Our target is a bacterial protein annotated as an antibiotic biosynthesis monooxygenase. The site spans a helix, neighboring strands and a loop at the end of the chain.

Here is the target: MNVYHIWCELKEGARDSEFADAVHAYLGGLKAEGAITGYRLTRRKLGLGHPSLPEWHITIDFEDMAQMDRAFAQVSTRADPVEGLHHAVNSRVGHVFFALYRDFPDPGRVYGEERF

And here is our starting design, a helical minibinder of 88 residues: GVEELRRAIEELLREVAALLDDIVRRAGPRRPEVEAPALHFYRVLRFLLGQFLAISGQYSDEEARAIMRQVRRDTLREVAEMRHAVLQ

Here is the predicted structure of the unmutated complex.
Amino acid sequence: MNVYHIWCELKEGARDSEFADAVHAYLGGLKAEGAITGYRLTRRKLGLGHPSLPEWHITIDFEDMAQMDRAFAQVSTRADPVEGLHHAVNSRVGHVFFALYRDFPDPGRVYGEERF
Amino acid sequence: GVEELRRAIEELLREVAALLDDIVRRAGPRRPEVEAPALHFYRVLRFLLGQFLAISGQYSDEEARAIMRQVRRDTLREVAEMRHAVLQ
């Protein structure tokens, strides 16, 4: 499994419930059509965390790099229904960090070999 | 700044593309099973580095350099693992 991580703060004045609704509409739609394997939206609890980590954390699961390539290409093409939902999320986001992580060891890993 | 980061990203992408092309060229009969995964790897990497460049104003020059050293190290390790798996 490959896991795309997004940490973000909302723009001043953005409402948390509207942001959450936008994220679930967008990523839920991508999951329903098989573009992603899963996702999760979380919010910092009780303030515990390094100050450089933004308040909101999103994870997006991809089975393999082929799925990621197709999903990222979909974002780049900006098809009208997807663009509207993508814009509803991004228009509310100010500060953002992202990272890509993977399961380790990889599910198909043979000692000394990497699956690709 | 941004120009330095952009050049570093372009340089890494050229290096990775060359390494992946070498793996595909040397795969022989296995080329059909290697070519698409190599292309997917390259395009995902390019997308992610494009996103990093787009938000790079959030980092100091030192932070951006540290991130790029990490990216280069980890990416080249993964390419080397692919090479070993294909050409063993």

Every structure and every shift in binding we discuss is a computed prediction, unconfirmed by experiment. Each design modifies the best so far, the incumbent, and is judged against it.

## Design 1

We begin in the binder's third helix, with E to F at position 78 and M to Y at position 82. E78 forms a salt bridge with target R102, and M82 rests against target F116.

The pair is computed to be favorable and becomes the incumbent. F78 touches both R102 and F116, while Y82 stays on F116. Aromatic packing may outweigh the lost salt bridge, though we cannot credit either substitution alone.

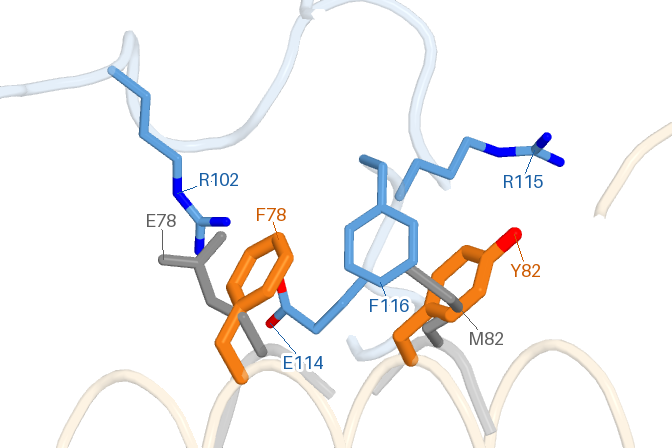
E to F at position 78 and M to Y at position 82, with old side chains gray, new ones orange, and target R102, E114, R115 and F116 blue. Each close-up shows one of several predicted models, with close polar atoms joined by dashes; the description keeps to bonds found in a majority of the models.

## Design 2

Next comes L to P at position 48, in the second helix, where leucine nestles against target Y4, F72 and L100.

The calculation strongly disfavors it, and no reliable binding arrangement emerges. Proline probably disrupts both the helix and its hydrophobic packing. We keep leucine.

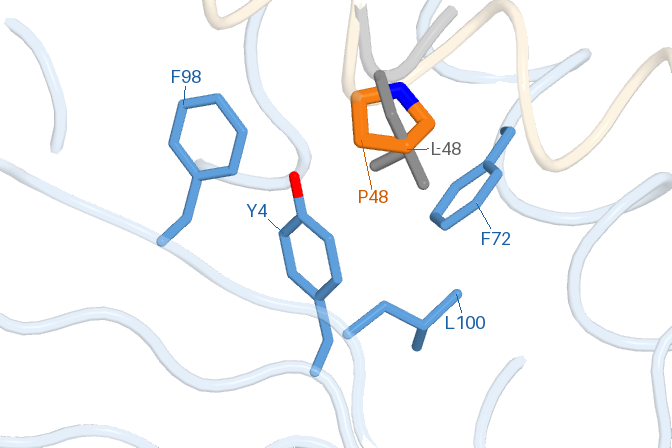
L to P at position 48, near target Y4, F72, F98 and L100.

## Design 3

Now take I to L at position 55 with Y to M at position 82. I55 contacts target V96 and F98, and Y82 contacts target F116.

The score is essentially level, so the incumbent stays. Both replacements keep the same partners. That hints that F78 mattered more in the first design, although the second substitution clouds the comparison.

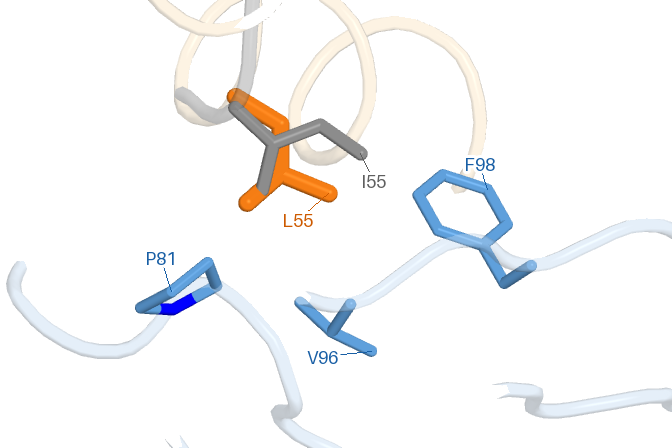
I to L at position 55, beside target V96 and F98.

## Design 4

In a binder loop, we have Y to N at position 59. The tyrosine lies against target F97.

This design is superior by the score, and we carry it forward. Yet N59 makes no lasting target contact, and binder Q58 loses its hydrogen bond to target H95. The contacts do not explain the gain.

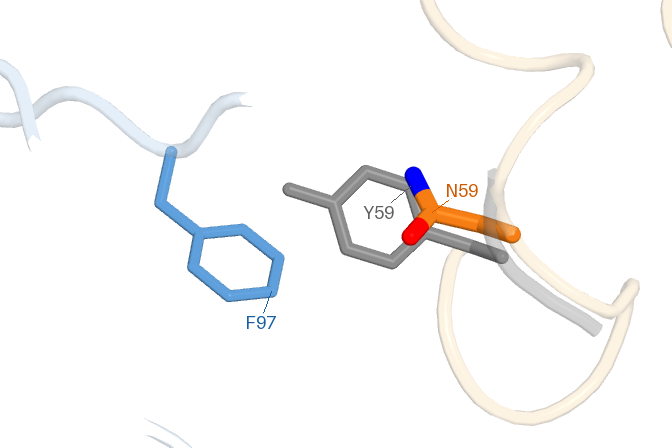
Y to N at position 59, beside target F97.

## Design 5

Consider H to N at position 40 with F to R at position 52. H40 sits against target M65, A66 and D69, hydrogen bonding to D69. F52 only grazes target F98.

The calculation has no real preference, and neither is kept. N40 reproduces histidine's contacts, while R52 leans on F98 and hydrogen bonds to its backbone, without net benefit.

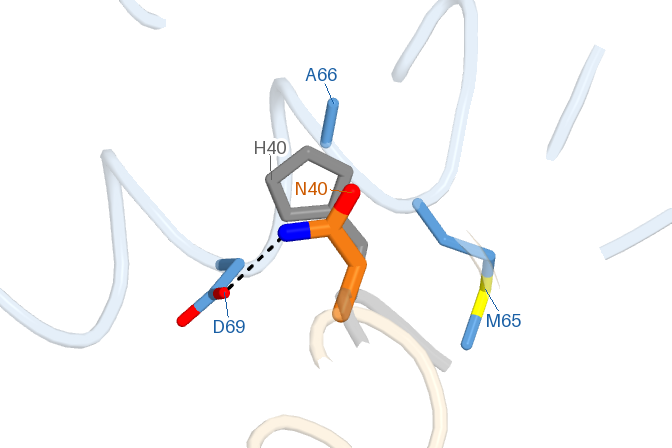
H to N at position 40, with target M65, A66 and D69.

## Design 6

What about H to S at position 40, replacing that same histidine against target M65, A66 and D69?

It is computed to be unfavorable, so histidine stays. Serine keeps the hydrogen bond but loses A66. Since asparagine retains both, reach seems to matter alongside polarity.

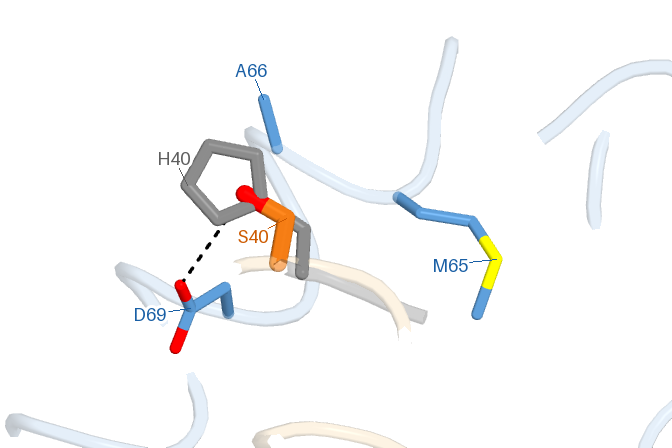
H to S at position 40, with target M65, A66 and D69.

## Design 7

Here L to K at position 48 accompanies E to F at position 81. In this incumbent, L48 touches target Y4, F72, F98 and L100, while E81 lies near the like charge of target D106.

The pair is far inferior by the score and is dropped, with no dependable complex predicted. Burying lysine's charge in a hydrophobic patch is the likely problem, but it is not tested alone.

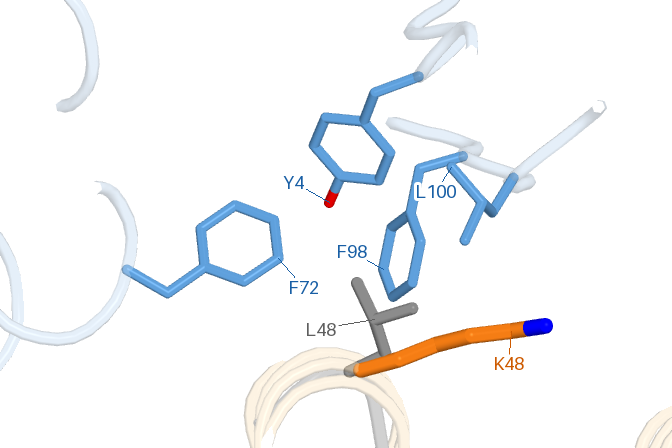
L to K at position 48, overlaid on the earlier design's pose, among target Y4, F72, F98 and L100.

## Design 8

We turn to A to S at position 38, where alanine has no persistent target contact.

The change is computed to be about neutral and is not retained. Serine merely brushes target F116, probably too lightly to matter.

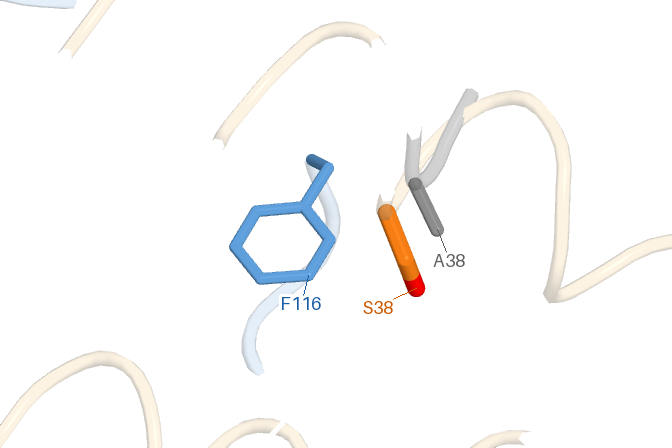
A to S at position 38, near target F116.

## Design 9

Next is F to W at position 47, whose ring rests on target F72.

By the score, it is roughly a tie, and phenylalanine stays. Tryptophan keeps F72 and adds a hydrogen bond to target S76, which may only replace one made with water.

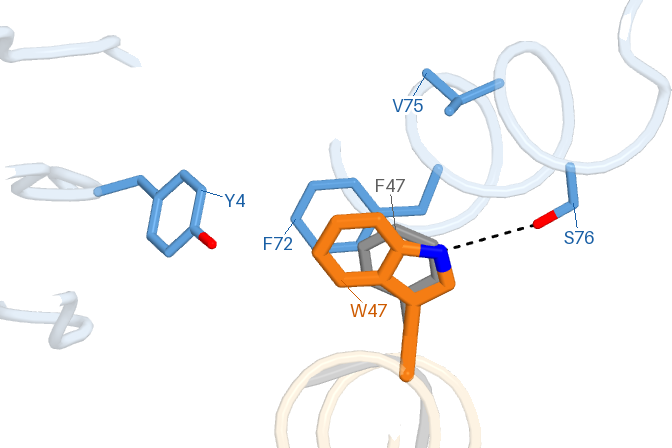
F to W at position 47, near target Y4, F72, V75 and S76.

## Design 10

Now pair H to R at position 40 with A to L at position 85. H40 meets target M65, A66 and D69, while A85 has no stable target partner here.

The calculation disfavors the pair, so we leave it. L85 reaches target R109, but R40 loses M65 and the hydrogen bond to D69, and binder R43 no longer packs against D69. Those losses plausibly outweigh the gains, though the substitutions are not separated.

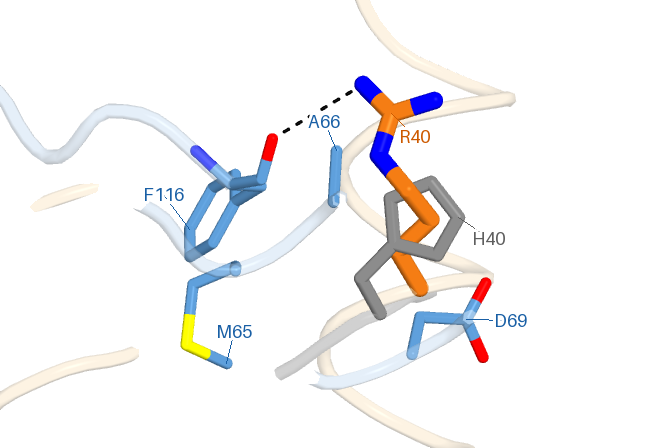
H to R at position 40, with target M65, A66, D69 and F116.

## Design 11

Take H to K at position 84. This third-helix histidine touches target E113 and hydrogen bonds to it.

The design is inferior by the score and is set aside. Despite its complementary charge, lysine holds no consistent contact. Histidine's shape and bonding geometry may count for more than charge.

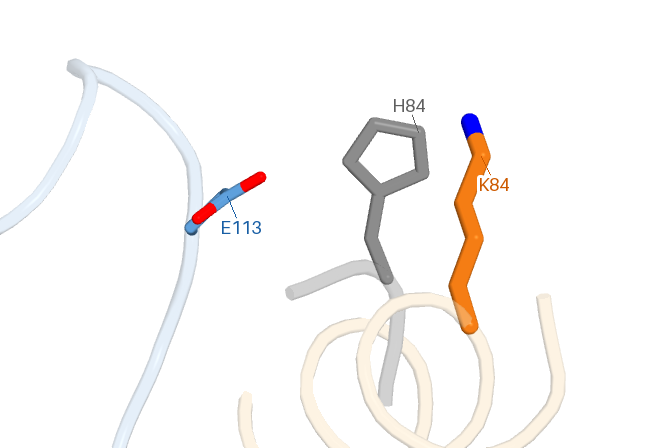
H to K at position 84, beside target E113.

## Design 12

This design combines F to V at position 41 and L to Q at position 48. F41 contacts target M65, and L48 occupies the target patch of Y4, F72, F98 and L100.

The combination is computed to be unfavorable, and the incumbent stands. V41 scarcely reaches M65, and Q48 loses F72 and F98. Either loss of hydrophobic packing could be responsible.

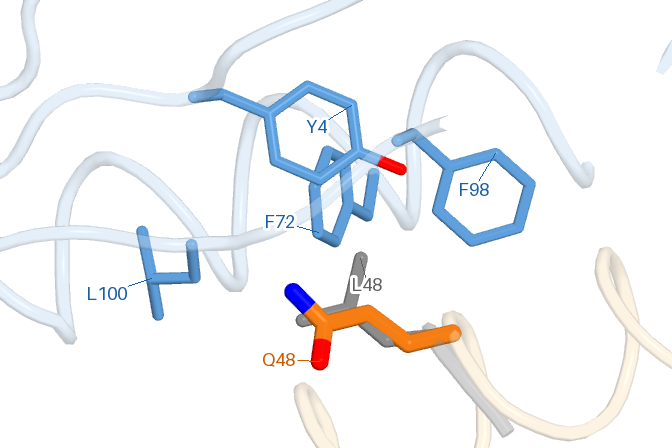
L to Q at position 48, among target Y4, F72, F98 and L100.

## Design 13

We move to P to D at position 37, in the second helix. In this incumbent, the proline has no sustained target contact.

The calculation favors it, giving us a new incumbent. D37 lies against target R115 and F116 and hydrogen bonds to the F116 backbone. Binder R30 gains contact with target G112 and a salt bridge to E114, and binder Y82 reaches R115. Aspartate may help settle the target's terminal loop against the binder.

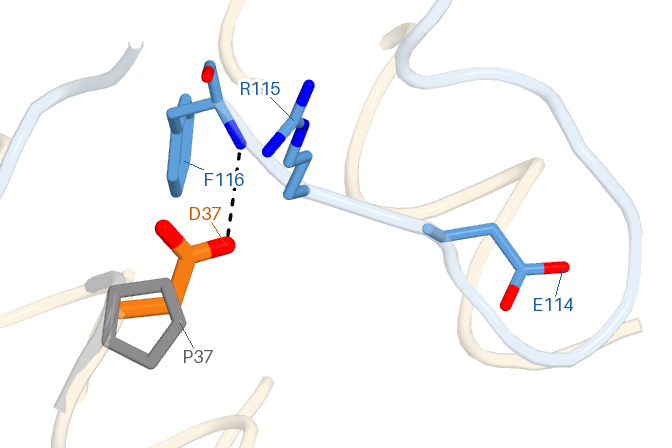
P to D at position 37, with target E114, R115 and F116.

## Design 14

Here we have Q to L at position 58 and F to W at position 78. Q58 touches target H95 and V96, hydrogen bonding to the V96 backbone. F78 rests on target R102 and F116.

This is computed to be strongly unfavorable and is discarded. Both new side chains only skim the target, and binder R30 and D37 lose contacts with its terminal loop. Leucine cannot supply glutamine's hydrogen bond, and tryptophan may be too bulky, so either could contribute.

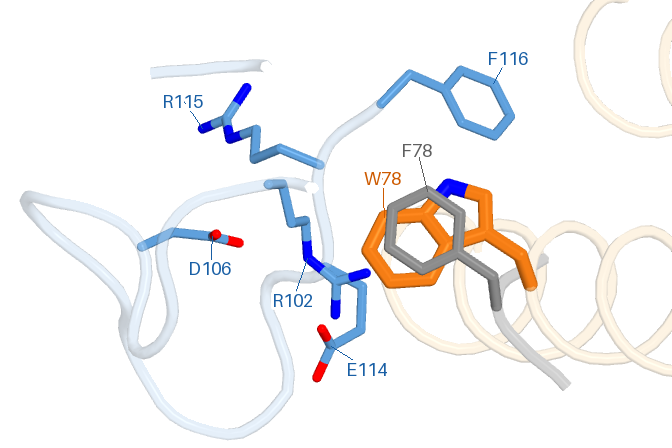
F to W at position 78, near target R102, D106 and F116.

## Design 15

Now try F to Y at position 47, again replacing the ring against target F72.

The calculation finds little difference, and the incumbent remains. Tyrosine keeps that contact, as tryptophan does, suggesting that any of these rings will serve.

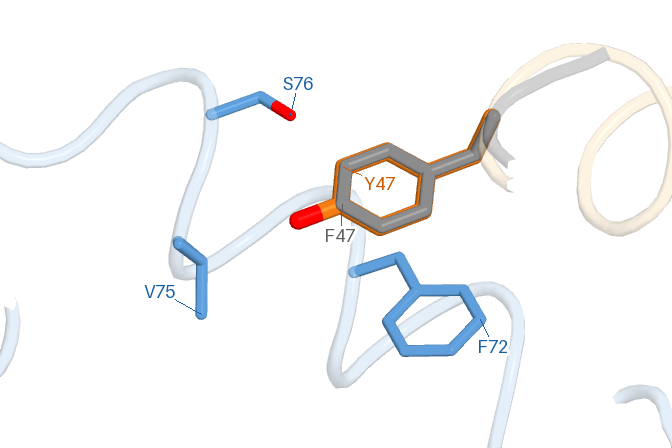
F to Y at position 47, near target F72, V75 and S76.

## Design 16

Consider V to R at position 44. Valine is tucked among target M65, M68, D69 and F72.

Arginine is heavily disfavored by the calculation and is not kept. The binder cannot be placed with confidence, probably because this snug, largely hydrophobic spot cannot hold a long charged side chain, even beside D69.

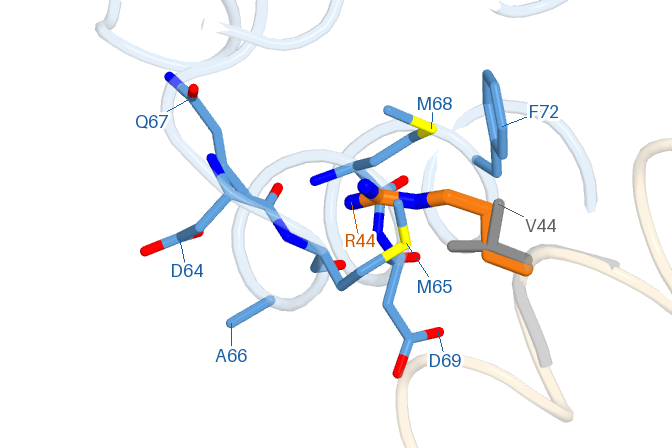
V to R at position 44, overlaid on the earlier design's pose, among target M65, M68, D69 and F72.

## What this target wants

The best overall is design 13, far superior to the start by the score, with a confidently predicted interface. It carries four new residues: D37, N59, F78 and Y82.

Here is its sequence: GVEELRRAIEELLREVAALLDDIVRRAGPRRPEVEADALHFYRVLRFLLGQFLAISGQNSDEEARAIMRQVRRDTLRFVAEYRHAVLQ

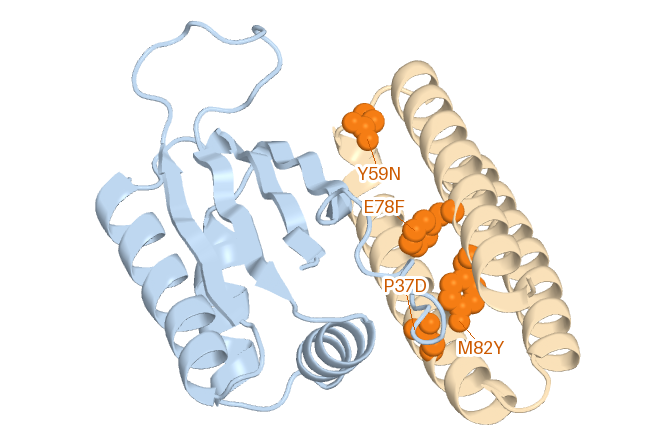
The whole final complex, with the target pale blue, the binder pale orange and side chains that differ from the start as orange spheres.

The predictions favor a hydrophobic center on the binder's second helix: compact valine at 44, leucine at 48, an aromatic ring at 47, and isoleucine or apparently leucine at 55. Around it, they favor hydrogen bonds from histidine, or perhaps asparagine, at 40, histidine at 84 and probably glutamine at 58. The target's terminal loop is best met by binder D37, supported by R30 and the F78 and Y82 pair. Asparagine is preferred to tyrosine at binder position 59, for reasons that remain unclear.

On the binder, the predictions argue against proline at 48, arginine at 44, serine at 40 and lysine at 84. Less certainly, since they come in pairs, they warn against lysine or glutamine at 48, arginine at 40, valine at 41, leucine at 58 and tryptophan at 78.